Editing a minibinder against a DUF5626 domain-containing protein

The site on this DUF5626 domain-containing protein from Carnobacteriaceae posed a problem of mixed chemistry. Its strands and loops placed aromatic rings, an acidic side chain, a lysine and exposed backbone close together, so a binder had to cover nonpolar surface while accommodating the polar groups beside it. All structures and binding effects described here were computed, not measured.

Target sequence: MKKTFLILGLAALFSFGAQEVQAEAEQTVGDQGKIVYDLEQGGTQSFVVVTPAGENMFIEVEERPNFLRTVKNGNYKISAATPGQWKAEYQITISGNKITKAYSPSMVAYTGSFTSAKLSVDNTKQATYYLKRKVSLITTSINLRAKLLTNSISISY

Starting binder, 89 residues: QEEYLEYLGEGLNRLYNLKSEEEEREYIEEVIALGGNFSEQQQEMIRDILRFMRRARLKTGREAYRYVMSLEDSIGPDVARTILRALAQ

This is the structural model for those sequences.
């Protein structure tokens, strides 16, 4: 029984190829996009998703170089942006199939402002950059979350 | 209008043909220099937007035009014009 991921994107402003829009959403289109970084493939993997508000969001997970061959840690940079409006990123260390550290948070608001920010390792399988952004009178949460699975990192926001 | 949009499409193709992140960085810095005295924030906007456009693989100059112009209220006319000018040339 092979599970097939159905990817449905609402790219109102842009024509993207089917292979470029990847959100892990089953039949329930309209969730916060689920983005799955493949740990066996590694490297840099990028995802373009359409938020419920209809804006393009660019998510990227980058495997950082490991210059210490004798250390079996992986370091990954997780970033998200609505280009021209805001961007945010942080890094995590994965060792022994656990998230052991979250660090180097960064956030920039080109429009509006970030009114709160907290980077947390929620448990050994989850790290979250808790962000609130205010534009005019509207505050939204951007909870850039990394969840460690067996062979992947699942991103949500 | 049609000729301009074709030039933008050619600019997109050149952007997509960059072979490395180093070439991408060099191209983006040339675009920033084209616009004169951009603030640090404006420079970061240009970097973010051009990196996005290269990875999103917009298909036509019209799509590139609409995308950049949709950002004008947030990035300002000088940034928007500079990006479009770089793509058209």
């Amino acid at each position: 029984m092979k599970k097939t991921f159905l990817i449905l994107g609402l790219a109102a402003l842009f024509s993207f190829g089917a292979q470029e829009v990847q959100a892990e959403a089953e039949q329930t289109v309209g969730d916060q996009g689920k983005i799955v970084y493949d740990l066996e493939q590694g490297g840099t993997q990028s995802f373009v998703v359409v938020t419920p508000a209809g804006e393009n969001m660019f998510i990227e997970v980058e495997e950082r170089p490991n210059f210490l061959r004798t250390v079996k840690n992986g370091n990954y940079k997780i970033s998200a942006a609505t280009p021209g409006q805001w961007k945010a990123e942080y890094q995590i260390t994965i060792s022994g199939n656990k998230i052991t550290k979250a660090y180097s948070p960064s956030m920039v608001a080109y429009t509006g402002s970030f009114t709160s920010a907290k980077l947390s390792v929620d448990n050994t399988k989850q790290a979250t950059y808790y962000l609130k952004r205010k534009v005019s009178l509207i505050t939204t949460s951007i909870n850039l979350r990394a969840k460690l699975l067996t062979n992947s990192i699942s991103i949500s926001y | 209008q049609e000729e301009y949009l074709e030039y933008l499409g050619e600019g997109l193709n050149r952007l997509y043909n960059l072979k490395s992140e180093e070439e991408e960085r060099e191209y983006i810095e040339e675009v920033i220099a084209l616009g004169g005295n951009f603030s640090e924030q404006q420079q970061e906007m240009i970097r973010d937007i051009l990196r996005f456009m290269r990875r999103a693989r917009l298909k036509t100059g019209r799509e590139a035009y609409r995308y950049v112009m949709s950002l004008e209220d947030s990035i300002g006319p000088d940034v928007a014009r500079t990006i479009l000018r770089a793509l058209a040339q």

The starting design met the target mainly through helix 3, with some help from helix 4. Each mutant was built on the best design so far, called the baseline, and compared with it. Edits were carried forward only when a mutant became the new baseline.

The first mutant combined Gln41 to Phe with Phe52 to Leu, both in helix 3. Gln41 had rested against target Tyr110, and Phe52 against target Val48, Asn56, Phe58 and Pro83. Introducing the pair was predicted to lower binding. No reliable pose emerged. Leucine may have filled the aromatic ring's space poorly, but the effects of the two edits could not be separated.

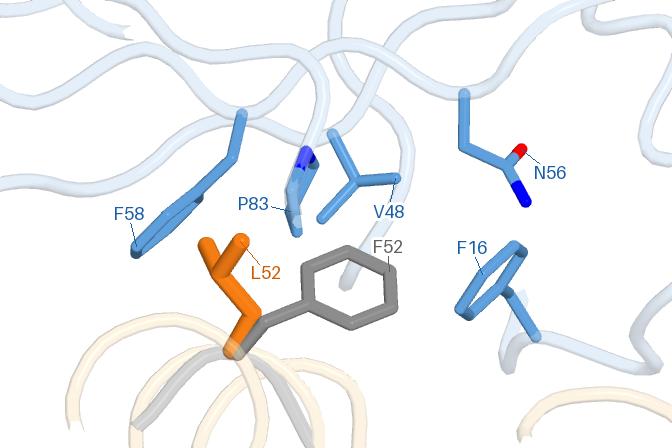
Phe52 to Leu, laid onto the earlier pose, with the old side chain gray, the new one orange, and target residues including Val48, Asn56, Phe58 and Pro83 blue. In every panel, a dashed line is a polar contact in that particular model; the description keeps to bonds found in a majority of the models.

Met45 to Gln changed a helix 3 residue that lay against target Tyr110. The modelled interaction gained strength, and this mutant became the baseline. In a shifted pose, Gln45 still touched Tyr110 and also reached target Gly84, hydrogen bonding to its backbone, while binder Asp48 gained packing against Tyr110. Spanning the two target loops probably helped.

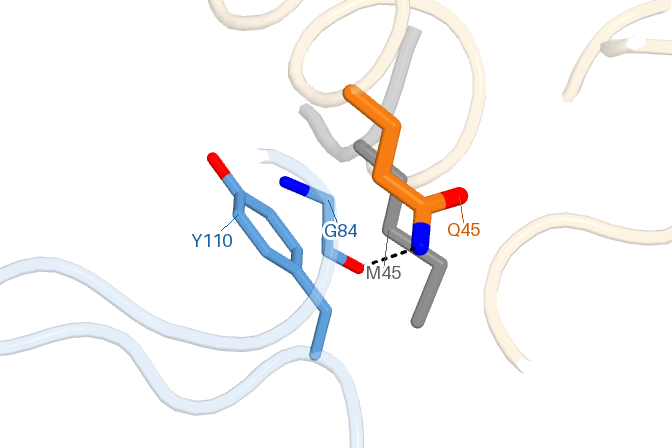
Met45 to Gln, with target Gly84 and Tyr110.

Ile49 to Val shortened a helix 3 side chain that touched target Pro83 and Gly84. The computed result was a loss in affinity. The mutant could not be placed with confidence, but valine, one carbon smaller, may have fallen short of that loop.

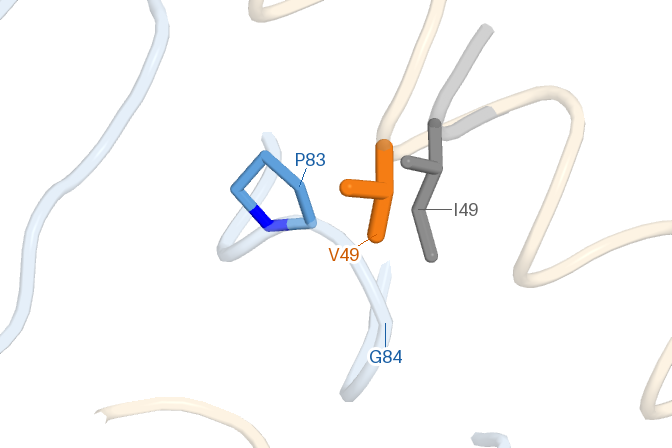
Ile49 to Val, with target Pro83 and Gly84.

Ser74 to His altered a helix 4 residue then in contact with target Gln85. The edit was expected to leave binding about the same, and the baseline stood. Histidine touched target Gln85 and Thr111, and a shift in pose brought binder Phe52 against target Asn56. The added contacts apparently offered no net benefit.

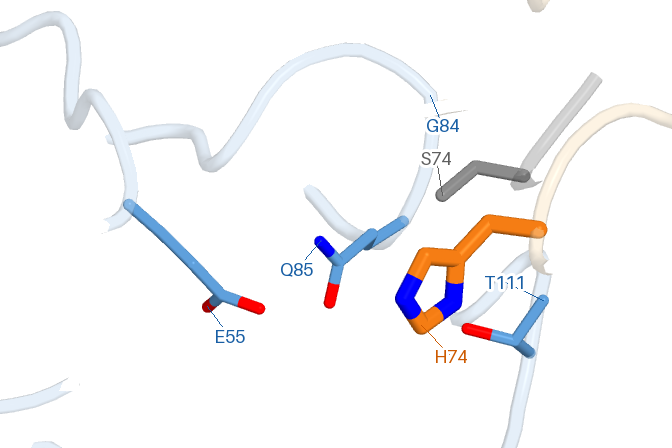
Ser74 to His, with target Gly84, Gln85 and Thr111.

Arg55 to Asp reversed a charge in helix 3, where arginine had lain against target Phe58 and formed a salt bridge with target Glu60. The predicted interaction was far weaker than the baseline's. No dependable pose was found. A short, negative side chain would probably give up the contact with the ring and repel the glutamate.

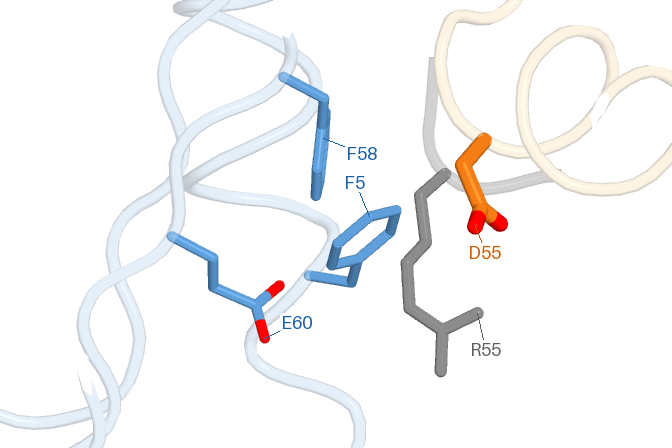
Arg55 to Asp, with target Phe58 and Glu60.

Asp48 to Glu in helix 3 came together with Ser74 to Met in helix 4. Asp48 had touched target Lys87 and Tyr110, making a salt bridge to the first and a hydrogen bond to the second, while Ser74 touched target Gln85. The prediction was a large loss in affinity, and the binding geometry was uncertain. Glutamate's extra carbon might have misplaced the charge, although the methionine could equally have been responsible.

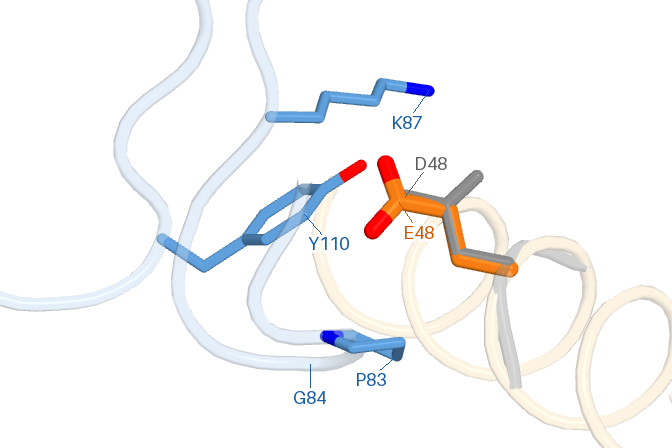
Asp48 to Glu, laid onto the earlier pose, with target Lys87 and Tyr110.

Tyr4 to Leu changed a helix 1 residue with no consistent target contact. Introducing it raised predicted binding, and the mutant became the baseline. The pose shifted, but leucine made no lasting contact either, so the interface did not explain the gain.

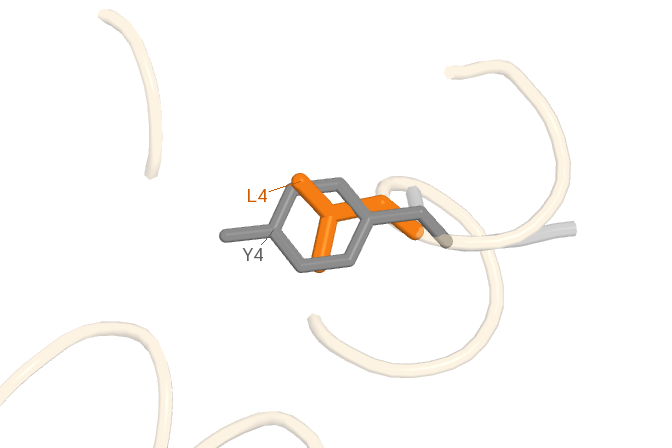
Tyr4 to Leu, with the old binder laid onto the new pose and no target residue close enough to draw.

Arg55 to Thr replaced the arginine that met target Phe58 and Glu60 with a small, neutral residue. The modelled interaction lost strength against the baseline. In a shifted pose, threonine touched target Leu6 and Phe58, but the salt bridge to Glu60 was gone. Together with the larger loss for aspartate, this suggested that the position benefited from positive charge and reach.

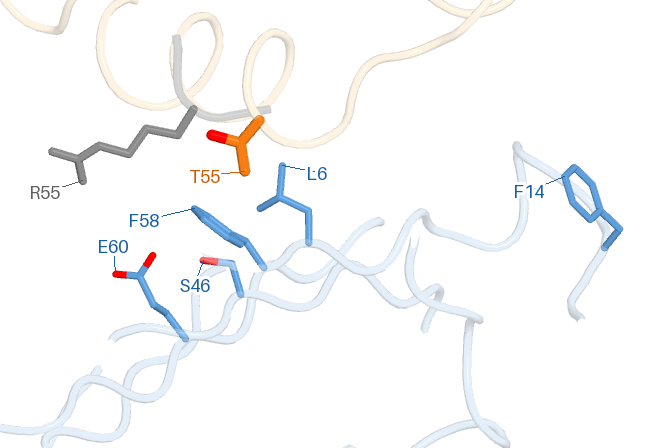
Arg55 to Thr, with target Leu6, Phe58 and Glu60.

Glu21 to Arg reversed a charge in helix 2, at a position that had no stable contact with the target. The computed outcome was a loss in affinity. Arginine touched target Thr44 and formed a salt bridge with target Glu60, but the pose moved and binder Gln41 lost a hydrogen bond to the backbone of target Tyr110. The new salt bridge may not have repaid the cost of that rearrangement.

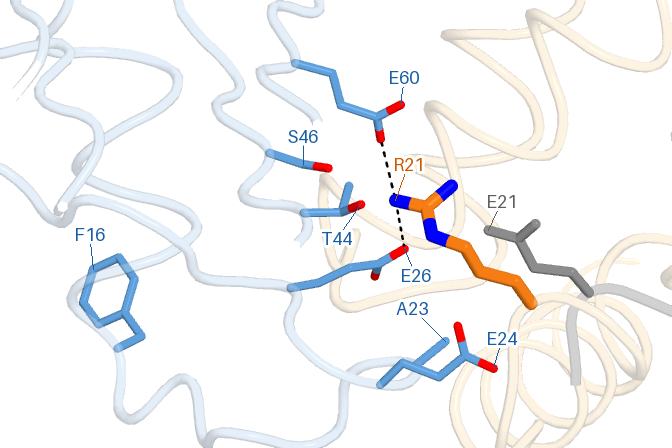
Glu21 to Arg, with target Glu24, Glu26, Thr44 and Glu60.

The next mutant paired Glu21 to Arg with Leu58 to Phe, in a binder loop. Neither old residue had engaged the target consistently. Introducing both was predicted to raise binding, and both entered the baseline. The pose shifted, Arg21 paired with target Glu62, and binder Gln41 again lost its hydrogen bond. Since the arginine alone had fared worse on the same baseline, the loop edit made the difference in this pairing. The binder's new Phe58 had no steady contact, however, so its effect was presumably indirect, and it was never tried alone.

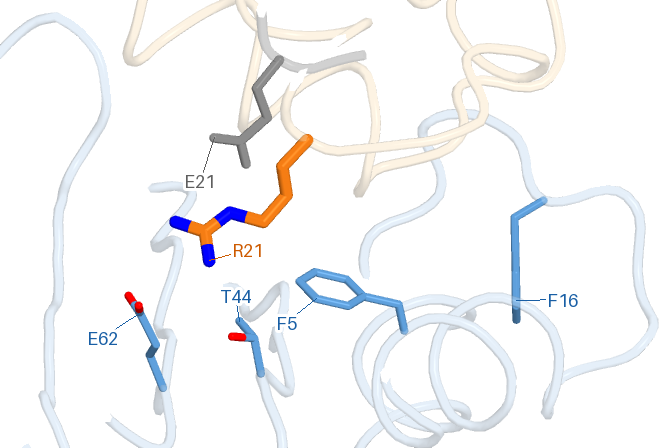
Glu21 to Arg, with target Thr44 and Glu62.

Lys59 to Pro changed the neighboring loop residue, which also lacked a persistent target contact. The modelled interaction kept roughly the baseline's strength, and the edit was not retained. The pose moved, but proline found no regular partner. The loop seemed to tolerate both a stiffer backbone and the loss of a charge.

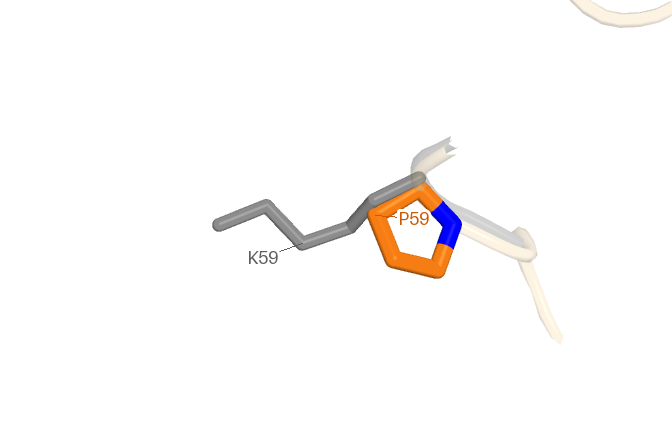
Lys59 to Pro, with the old binder laid onto the new pose and no target residue near enough to show.

Glu44 to Met and Arg55 to Thr removed two charges from helix 3. Glu44 had formed a salt bridge with target Lys87 and touched target Tyr110, while Arg55 in this baseline only lay against target Phe58. The prediction was a loss in affinity. Met44 kept the Tyr110 contact without the salt bridge, and Thr55 touched target Ser46, Val48 and Phe58. As the pose shifted, binder Arg21 gained a hydrogen bond to target Thr44 and binder Ile49 left target Gly84. The new contacts apparently did not make up for those lost, though neither edit could be singled out.

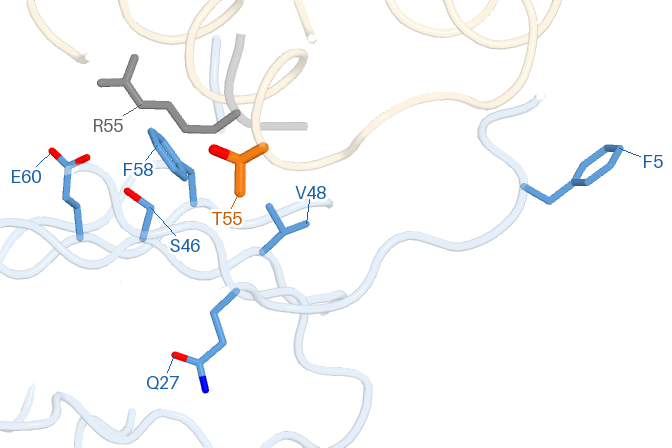
Arg55 to Thr, with target Ser46, Val48 and Phe58.

Gln45 to Leu replaced the helix 3 glutamine that hydrogen bonded to the backbone of target Gly84 and touched target Tyr110. The edit raised predicted binding and was carried into the baseline. Leucine nestled against both target residues, in a shifted pose where binder Ile49 no longer met target Pro83 or Gly84. The hydrogen bond therefore seemed dispensable. Glutamine and leucine both reached two loops where methionine had reached one, and leucine may have done so without the cost of stripping water from an amide.

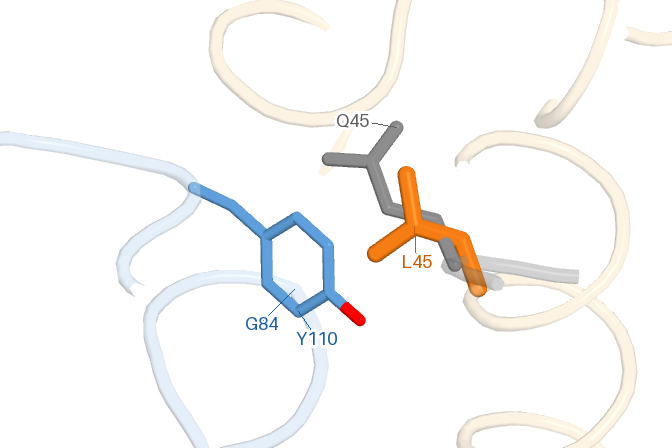
Gln45 to Leu, with target Gly84 and Tyr110.

Asp48 to Trp put a large ring in helix 3, where aspartate had sat against target Lys87 in a salt bridge. The computed interaction lost a great deal of strength. No trustworthy pose resulted. Lost charge pairing and crowding in the middle of the interface were both plausible causes.

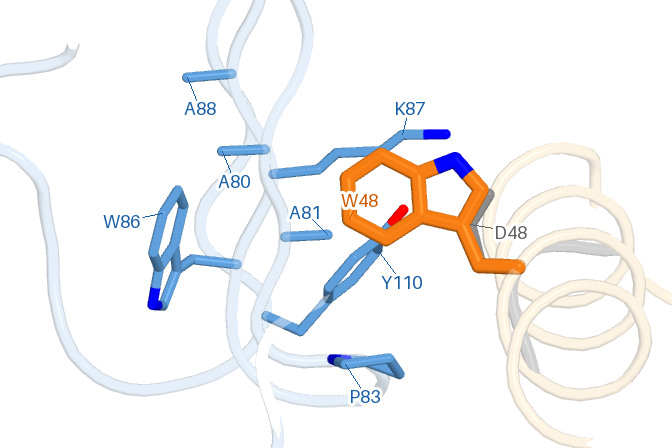
Asp48 to Trp, laid onto the earlier pose, with target Pro83, Trp86, Lys87 and Tyr110.

Gln41 to Thr in helix 3 was combined with Tyr67 to Ile in helix 4. Gln41 had leaned on target Tyr110, while Tyr67 only grazed target Asn56 and Pro83. The modelled result was a large loss in affinity. The binder adopted a different pose, with Thr41 on target Tyr110 and Ile67 on target Phe58. Both new residues branch close to the backbone, which helices tend to disfavor, but their separate effects were unknown.

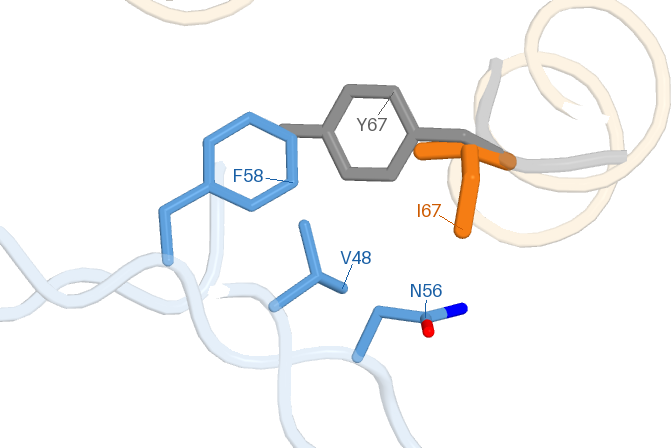
Tyr67 to Ile, with the old binder laid onto the new pose beside target Val48, Asn56 and Phe58.

Ser74 to Gln lengthened the helix 4 residue that now hydrogen bonded to the backbone of target Gly84. Introducing it was predicted to lower binding sharply. The mutant had no well-defined placement. A long, flexible side chain may have been unable to reproduce serine's close hydrogen bond, although size alone was an unlikely explanation, since an earlier baseline had tolerated histidine.

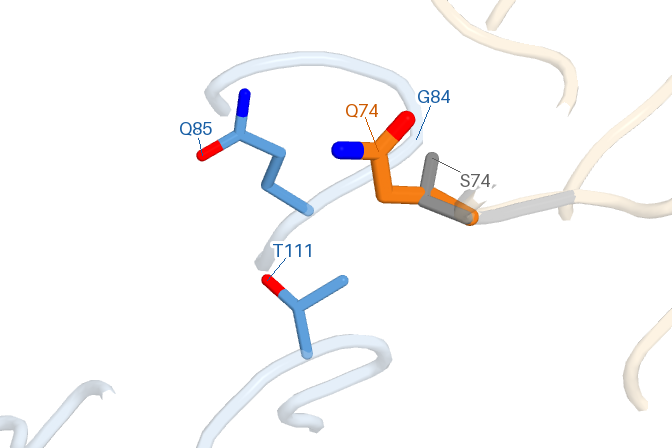
Ser74 to Gln, laid onto the earlier pose, with target Gly84, Gln85 and Thr111.

Arg21 to Glu and Leu45 to Met restored two starting residues. In this baseline, Arg21 formed salt bridges with target Glu24, Glu26 and Glu60, touched target Thr44 and hydrogen bonded to target Ser46, while Leu45 met target Gly84 and Tyr110. The predicted interaction fell far below the baseline's strength. In the shifted pose, Glu21 merely brushed Thr44 and Met45 kept only Tyr110, though binder Asp48 gained a hydrogen bond to that tyrosine. Repulsion from the acidic patch and the lost Gly84 contact could both have contributed.

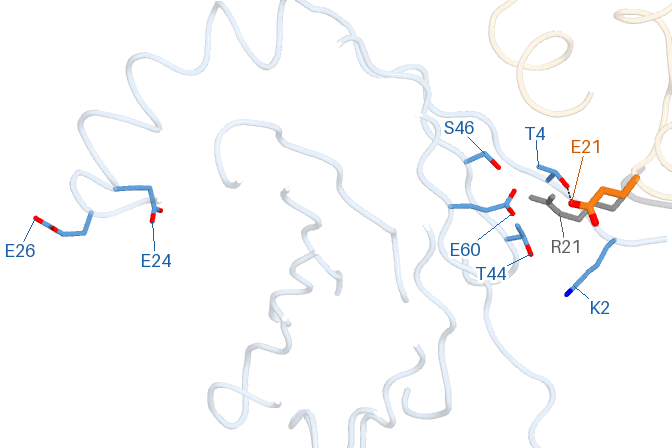
Arg21 to Glu, with target Glu24, Glu26, Thr44, Ser46 and Glu60.

The best design overall carried Tyr4 to Leu, Glu21 to Arg, Met45 to Leu (by way of glutamine) and Leu58 to Phe. It was predicted to bind far better than the starting design, and its interface was modelled with confidence.

Final sequence: QEELLEYLGEGLNRLYNLKSREEEREYIEEVIALGGNFSEQQQELIRDILRFMRRARFKTGREAYRYVMSLEDSIGPDVARTILRALAQ

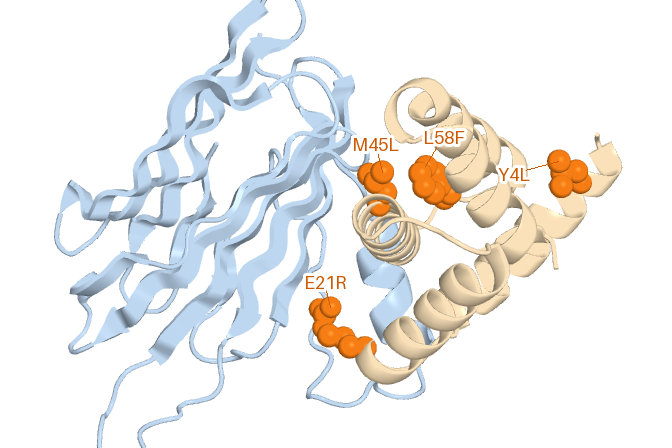
The whole final complex, with the target pale blue, the binder pale orange and the side chains that differ from the start as orange spheres.

The predictions favored a binder whose helix 3 matched the target's charges on either side of a nonpolar contact. Binder Glu44 and Asp48 paired with target Lys87, while binder Arg51 and Arg55 lay against target Phe58 and paired with target Glu60 and Glu26, respectively. Between these groups, the aromatic ring of binder Phe52 covered target Val48, Asn56, Phe58 and Pro83. Binder position 45 did best with a leucine spanning target Gly84 and Tyr110, flanked by binder Gln41 on the tyrosine and a small hydrogen-bonding residue, binder Ser74, at the glycine backbone. Arginine at binder position 21 suited the target's acidic patch, but it improved the design only when accompanied by phenylalanine at binder position 58. That residue and binder Leu4 helped for reasons the contacts did not reveal.

The predictions disfavored an acidic or short neutral residue at binder position 55, a bulky ring at 48, a smaller side chain at 49 and glutamine at 74. They also argued against judging an edit by its new contacts alone, since added packing, or even an added salt bridge, sometimes came with weaker predicted binding.